Researcher: The target is LYR motif-containing protein 2 from Neoptera, possibly just one domain of it, and the binder is a nanobody.

Target sequence: MSEKMPQATMTLKQFMLRQQVLKLYRSFLRAIRDVPDEESRKELLEWARSDFKNNKHHTDEYAIKMLISHGERQLKQLQQNVAFSR

Starting binder: QVQLVESGGGLVQAGASLRLSCAASGSIYSDVLPEMGWYRQAPGKQRELVAAIILRLGRTNYADSVKGRFTISRDRAKNMVYLQMNSLKPEDTAVYYCNFERDTLPGKYESWGQGTQVTVSS

Co-folded model of the target and the binder:
């Protein structure tokens, strides 16, 4: 029986960070759905998909934590601007 | 990383119109809610906000002195922001600066153009 490559086996820490990234991405998608203007909503969806795609290549745990922290601040800004415009 | 070049300034009579353009080079859509705007500075006065736009939402904000006369707009395809200035008054005489802002860790990124002169004579 051959062992799988180490990258196929995630540590608990790696799993938790991955779940935090996915949770953050889903939160962005929910906030963007509340944007009333269709053109603005489309543009924000493109940004979110591109941002998630570009950031998923990071493997350094410290770098991922910093990106999550920045993303949480960005999400708060978006949520505030969507709530204010309603 | 973001460079801004203003154009469209000049000398006009009171009541006339001008359209300022701001061409951006570099990445202005890297953040969720990047903002661009126009500020102006008359001799001996502090630089003041004229108009701002949140690029992804199209939400605008104007100084009270220009509401109803000035309109900020964007053209995403051309990486441009415009200021349409109608019913110009001598009080609008100033150097007009384009500004770009986005959020970063730990603070914010700002970029400014070198300015374009607008002179309104009576």
């Amino acid at each position: 029986m051959s062992e799988k490559m180490p990258q196929a086996t995630m540590t608990l820490k790696q799993f938790m960070l991955r779940q935090q990234v996915l949770k953050l991405y889903r939160s962005f998608l929910r906030a963007i759905r509340d944007v009333p203007d269709e053109e603005s909503r489309k543009e924000l969806l493109e940004w979110a998909r591109s941002d998630f795609k570009n950031n998923k290549h990071h493997t350094d745990e410290y770098a991922i934590k910093m990106l999550i922290s920045h993303g949480e601040r960005q999400l708060k800004q978006l949520q505030q601007n969507v709530a204010f415009s309603r | 990383q973001v460079q801004l070049v203003e154009s469209g300034g000049g000398l006009v009579q009171a009541g006339a119109s001008l359209r300022l353009s701001c061409a951006a080079s570099g990445s202005i859509y890297s953040d969720v809610l990047p903002e661009m705007g126009w500020y102006r500075q008359a001799p001996g006065k502090q630089r003041e906000l004229v108009a701002a736009i949140i690029l992804r939402l199209g939400r605008t904000n104007y100084a009270d002195s220009v509401k109803g006369r000035f309109t900020i707009s964007r053209d995403r395809a051309k990486n441009m922001v415009y200021l349409q200035m109608n019913s110009l008054k001598p009080e609008d005489t100033a150097v007009y600066y384009c500004n770009f802002e986005r959020d970063t860790l730990p603070g914010k990124y700002e970029s400014w153009g070198q300015g374009t002169q607008v002179t309104v004579s009576s």

What is the site like?

Modeller: It is mostly helical, with target Leu44, Trp47 and Leu78 offering hydrophobic surface among polar and charged residues such as Glu43, Arg73 and Asn81. Numbering is sequential along each chain, with no antibody scheme. All structures and binding outcomes here are computed predictions, not measurements.

Researcher: Should the binder's p.Asp103Asn variant bind worse than the starting design?

Modeller: No, it is predicted to bind better and becomes the incumbent, the best design so far. This CDR3 residue trades a salt bridge with target Arg73 for a hydrogen bond to Gln77, which also bonds to the backbone of binder Leu33. A neutral amide may suit that glutamine better.

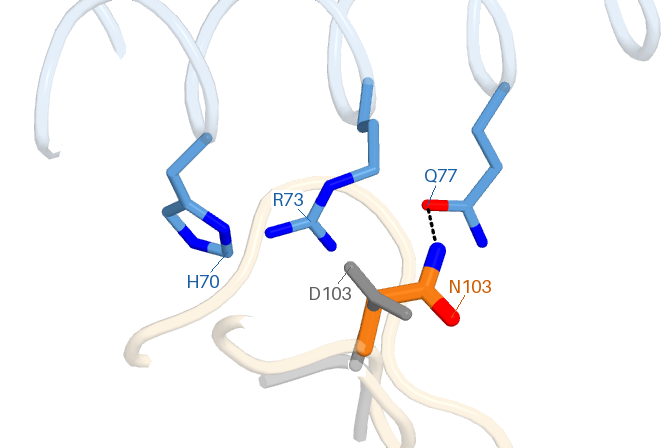
The p.Asp103Asn change near target His70, Arg73 and Gln77, with the old side chain gray, the new orange and target residues blue. These views use one predicted model apiece and draw its polar contacts as dashes; the description keeps to bonds found in a majority of the models.

Researcher: If the incumbent acquires p.Leu105Ile, which way would binding move?

Modeller: Downward, most likely. In CDR3, leucine rests against target Met66 and His70, whereas isoleucine only grazes Arg73. Binder Asp31 and Leu33 also lose hydrogen bonds. Branching near the backbone may fit poorly here.

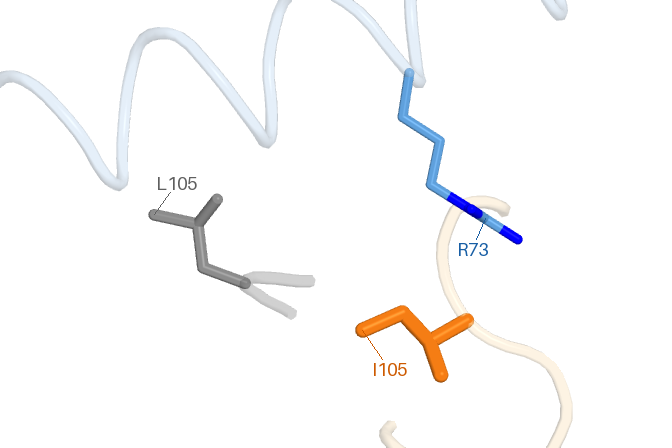
The p.Leu105Ile change by target Arg73, with the old binder overlaid on the new pose.

Researcher: Is p.Ile54Val worth it?

Modeller: Not for binding; no shift is expected. Either side chain at this CDR2 position merely brushes target Asn81, so trimming it presumably costs little, while binder Leu57 gains contact with Val35.

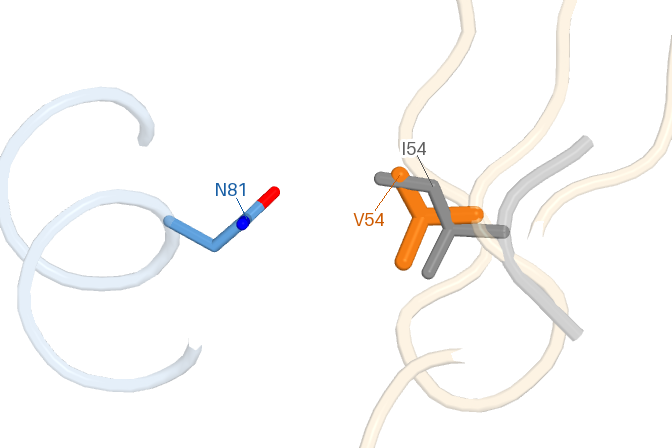
The p.Ile54Val change beside target Asn81.

Researcher: Is p.Ser30Gln/p.Leu33Ile/p.Ile54Leu a weaker or stronger partner?

Modeller: Far weaker, the predictions say, with no reliable placement on the target. In the incumbent's CDR1, Ser30 makes a backbone hydrogen bond to target Trp47, and Leu33 lies against Gln77, Leu78 and Asn81. Reshaping Leu33 could disturb that fit, but no change is isolated.

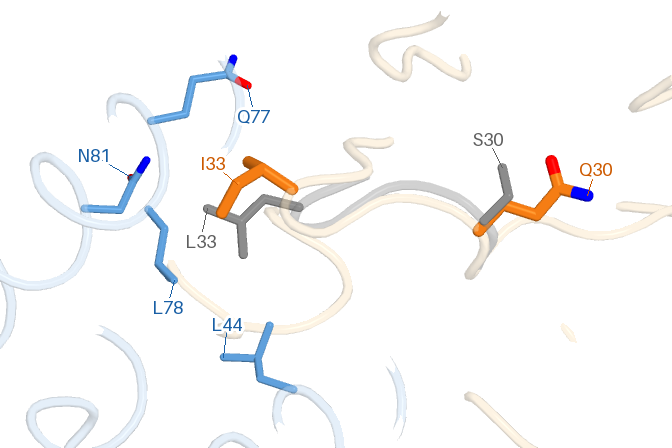
The p.Ser30Gln/p.Leu33Ile changes with target Leu44, Gln77, Leu78 and Asn81.

Researcher: Should p.Val32Phe/p.Leu33His/p.Arg56Lys bind worse than the incumbent?

Modeller: Yes, far worse by prediction, and its position is uncertain. Binder Val32 normally nestles against target Trp47, Gln74 and Leu78, while Arg56 in CDR2 pairs with Glu43 and lies along Leu44 and Trp47. Extra bulk, a more polar residue 33 or the missing guanidinium could each contribute.

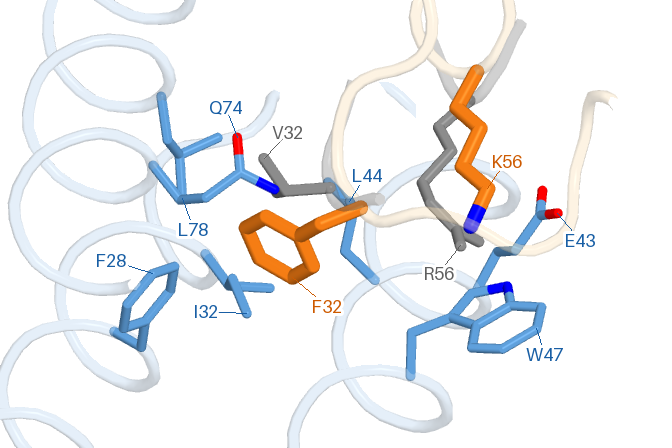
The p.Val32Phe/p.Arg56Lys changes amid target Phe28, Glu43, Leu44, Trp47, Gln74 and Leu78.

Researcher: Where would binding go with p.Pro106Gly?

Modeller: Probably nowhere. This CDR3 proline only skims target Arg73, and glycine makes no lasting contact. Binder Thr104 loses its backbone hydrogen bond to Arg73, apparently at little cost.

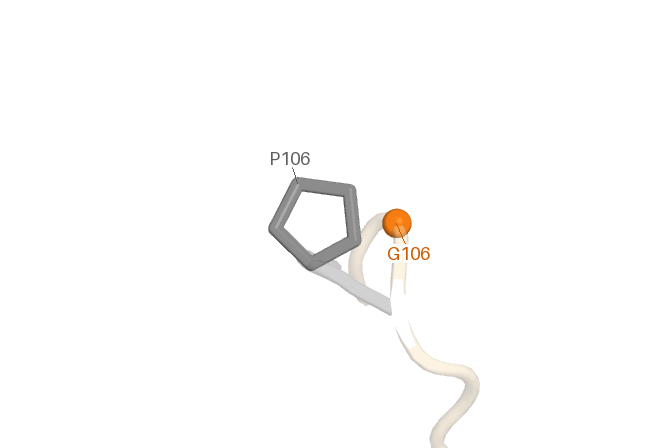
The p.Pro106Gly change, with the old binder overlaid on the new pose and no target residue near enough to draw.

Researcher: Is p.Val32Phe/p.Leu105Phe/p.Pro106Gly worth trying?

Modeller: Probably not; predicted binding falls sharply, and no convincing complex emerges. Glycine 106 is tolerated alone, so suspicion falls on the phenylalanines. These replace smaller side chains facing target Trp47 and His70, respectively, and either might crowd the interface.

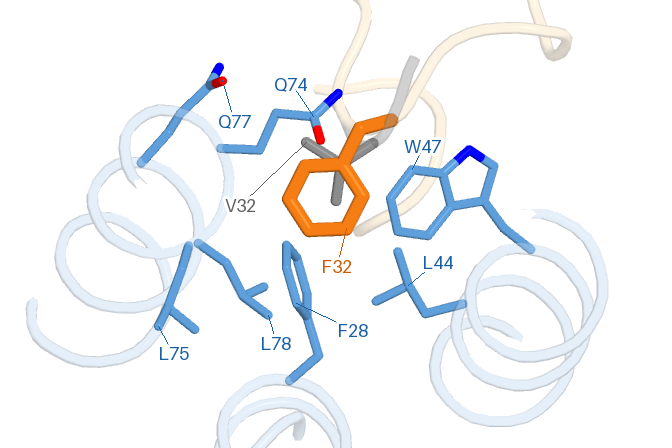
The p.Val32Phe change among target Phe28, Leu44, Trp47, Gln74 and Leu78.

Researcher: Does p.Ile54Leu/p.Leu57Val/p.Pro106Ile make a weaker or stronger partner?

Modeller: Much weaker, it appears from the prediction. Binder Leu54 settles against target Asn81, the shorter Val57 no longer reaches it, and Ile106 has no stable contact. Binder Thr104 loses its bond to Arg73, while framework Arg76 gains one to Ser40. These modest shifts don't explain so large a drop.

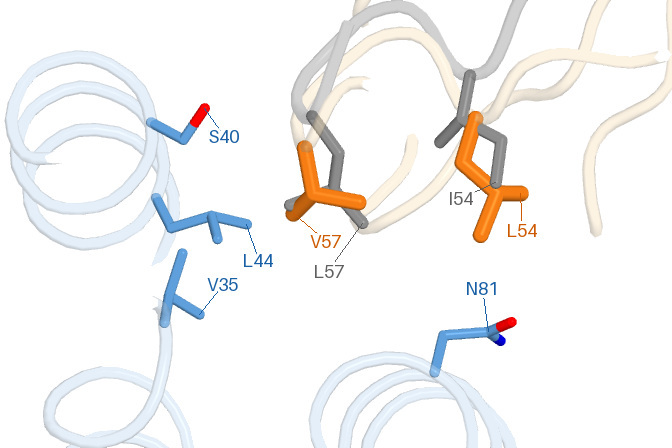
The p.Ile54Leu/p.Leu57Val changes near target Val35, Ser40, Leu44 and Asn81.

Researcher: Should p.Val32Phe/p.Ile54Thr/p.Glu101Lys bind worse?

Modeller: Yes, far worse in the model, with no dependable binding position. Binder Ile54 and Glu101 have little or no target contact to lose, so crowding by Phe32 near target Trp47 is plausible. However, the polar threonine or the CDR3 charge reversal could also unsettle the loops.

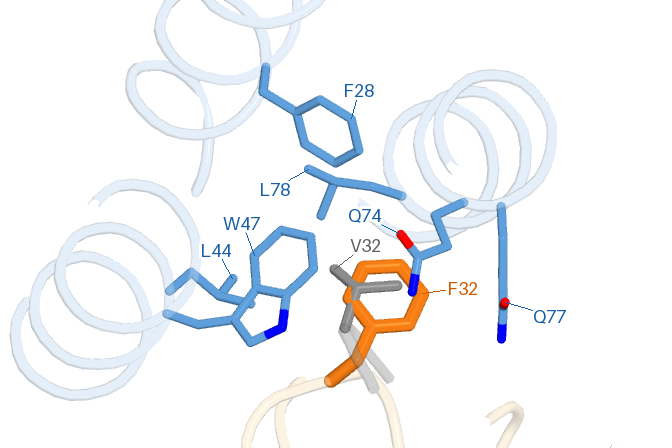
The p.Val32Phe change facing target Phe28, Trp47, Gln74 and Leu78.

Researcher: Suppose the incumbent acquires p.Thr104Asp. Which way does binding move?

Modeller: It most likely stays flat. Threonine's backbone bond to target Arg73 gives way to a faint contact with His70, and the new acid forms no salt bridge. Binder Leu33 loses its Gln77 bond and Leu105 leaves Met66, so those contacts may be dispensable.

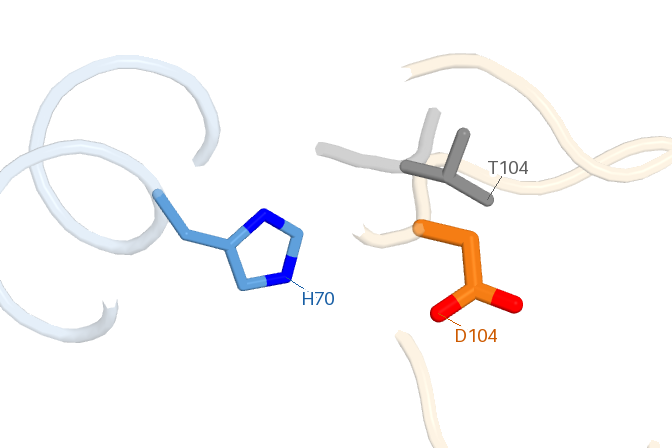
The p.Thr104Asp change next to target His70.

Researcher: Is p.Gly58Arg worthwhile?

Modeller: Probably, yes. A gain in binding is predicted, making this the incumbent. Glycine in CDR2 has no steady partner, but arginine forms salt bridges with target Asp37 and Glu43 and a hydrogen bond to Ser40. Binder Leu57 also engages Val35 and Ser40. A long, positive side chain seems to complement this acidic patch.

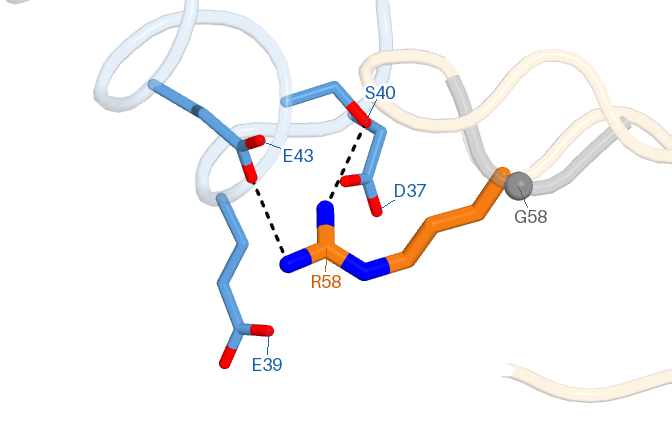
The p.Gly58Arg change with target Asp37, Glu39, Ser40 and Glu43.

Researcher: Is p.Asn103Trp a weaker or stronger partner?

Modeller: Weaker, according to the prediction. Tryptophan leans on target Gln77 without asparagine's hydrogen bond. Binder Leu33 loses its bond there too, and Arg56 and Arg59 lose some packing. A small amide apparently serves this spot better than an acid or a large ring.

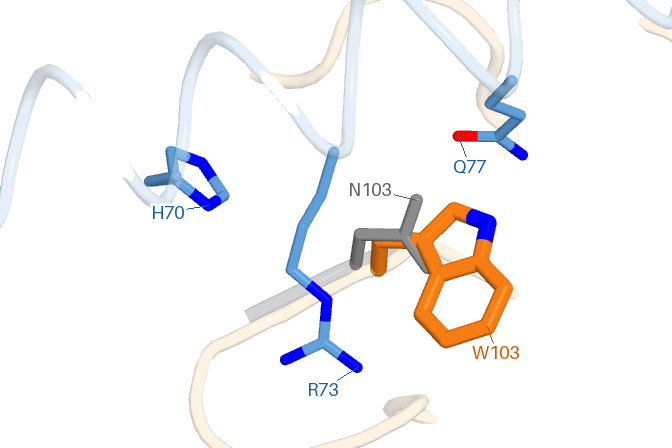
The p.Asn103Trp change near target His70, Arg73 and Gln77.

Researcher: Should p.Ile54Leu/p.Leu57Lys/p.Pro106Glu bind worse than the incumbent?

Modeller: Yes, it is expected to be far worse. Binder Lys57 gains hydrogen bonds to target Asn81 and Ser85 but gives up leucine's hydrophobic contact with Val35. Glu106 lacks the backbone bond to Arg73 that proline makes in this incumbent, Arg56 parts from Glu43, and Leu54 hardly meets Asn81. The new bonds don't seem to compensate, though no single change can be blamed.

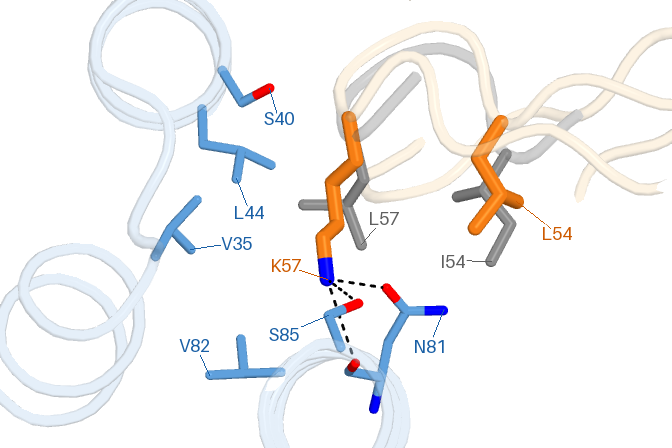
The p.Ile54Leu/p.Leu57Lys changes with target Val35, Ser40, Leu44, Asn81 and Ser85.

Researcher: In which direction would p.Leu105Phe alone move binding?

Modeller: Probably neither. The ring keeps leucine's contact with target His70 and exchanges Met66 for Arg73 and Gln74, while binder Leu33 and Thr104 lose backbone bonds. Both side chains reach His70, which may be why they outdo isoleucine. This also strengthens the suspicion against Phe32.

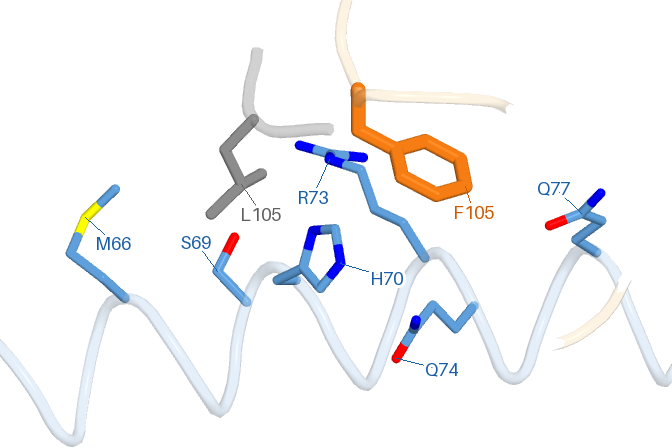
The p.Leu105Phe change near target Met66, His70, Arg73 and Gln74.

Researcher: What about p.Ser30Arg? Worth it?

Modeller: Not for binding, which is predicted to hold level. The bond to target Trp47 uses the backbone, so arginine keeps it. Elsewhere, binder Val32 replaces Asp31 in hydrogen bonding to Gln74, and Arg58 loses its bridge to Asp37.

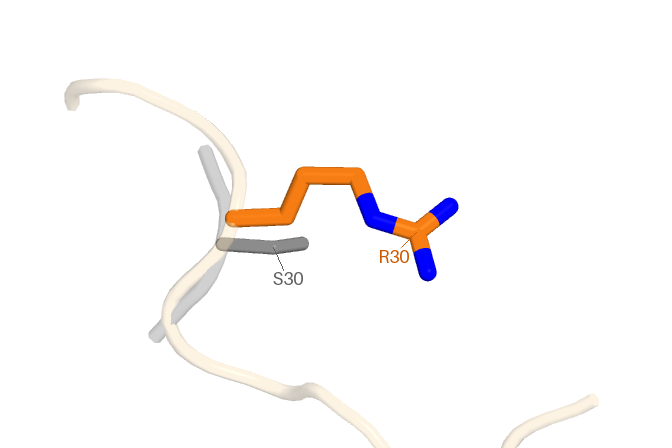
The p.Ser30Arg change, with no target residue close enough to show.

Researcher: Is p.Arg56Ala weaker or stronger?

Modeller: Far weaker in the model, which cannot place it with confidence. Alanine has neither the charge to pair with target Glu43 nor the length to cover Leu44 and Trp47. As a lone change, it points to Arg56 as an anchor.

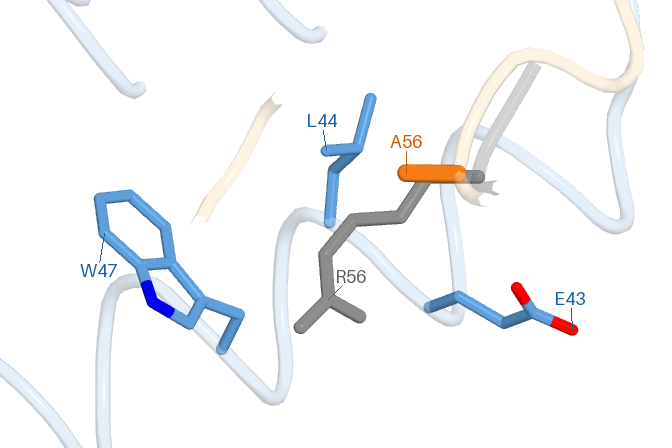
The p.Arg56Ala change opposite target Glu43, Leu44 and Trp47.

Researcher: Should p.Tyr29Asn/p.Arg59Gln/p.Arg102Ala bind worse?

Modeller: No, it should bind better, by prediction, and becomes the incumbent. In CDR1, Tyr29 only brushes target Glu43 and Trp47, whereas Asn29 takes over the backbone bond to Trp47 from binder Ser30, which now bonds to His70. Binder Val32 adds contact with Phe28 and a backbone bond to Gln74. In CDR2, Gln59 packs less than arginine but keeps hydrogen bonds to target Ser85 and the Asn81 backbone. Neither version of CDR3 residue 102 makes steady contact. Binder Leu33 loses its Gln77 bond and Arg56 its Glu43 bridge. A better seated CDR1 may explain the gain, but the credit cannot be divided.

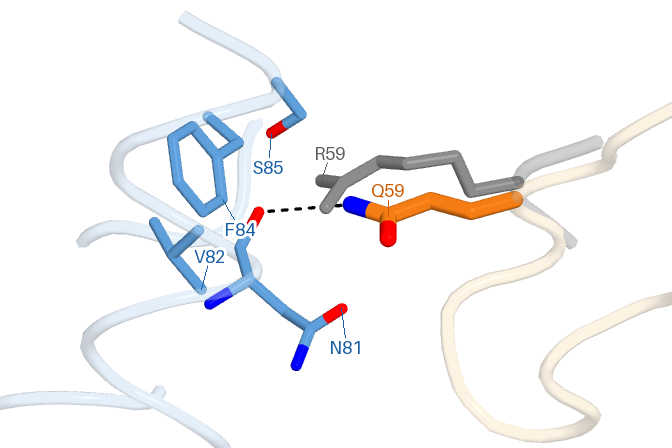
The p.Arg59Gln change beside target Asn81, Val82, Phe84 and Ser85.

Researcher: Which design is best overall?

Modeller: That one, which carries p.Tyr29Asn/p.Gly58Arg/p.Arg59Gln/p.Arg102Ala/p.Asp103Asn. It is predicted to bind far better than the start, with a confidently modelled interface.

Final binder: QVQLVESGGGLVQAGASLRLSCAASGSINSDVLPEMGWYRQAPGKQRELVAAIILRLRQTNYADSVKGRFTISRDRAKNMVYLQMNSLKPEDTAVYYCNFEANTLPGKYESWGQGTQVTVSS

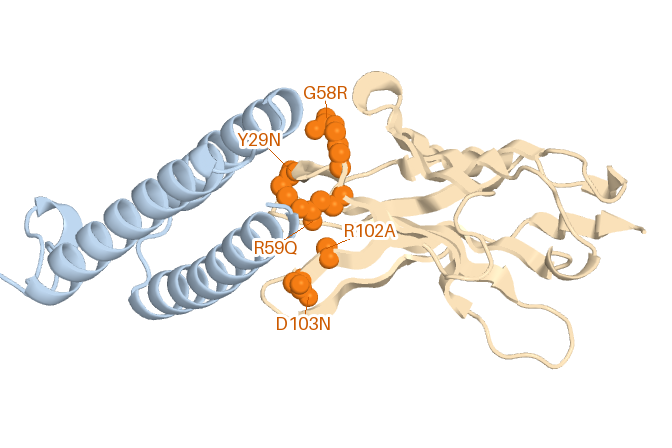
The final complex, with the target pale blue, the binder pale orange and side chains differing from the start as orange spheres.

Researcher: So what does this target want from a binder?

Modeller: The predictions favor aliphatic Val32, Leu33 and Leu57 against the target's hydrophobic residues, including Phe28, Val35, Trp47 and Leu78. They favor binder Arg56 across Leu44 and Trp47, perhaps more for its reach than its salt bridge, which the best design lacks. The acidic patch around target Glu43 suits binder Arg58, supported by framework Arg74 and Arg76. Binder position 103 prefers a small amide for target Gln77, and 105 takes leucine or phenylalanine against His70.

They argue against alanine at binder position 56, isoleucine at 105 and tryptophan at 103. Phenylalanine at 32, leucine at 54 and replacements at 33 or 57 also merit caution, though their predicted losses all come in combination with other changes.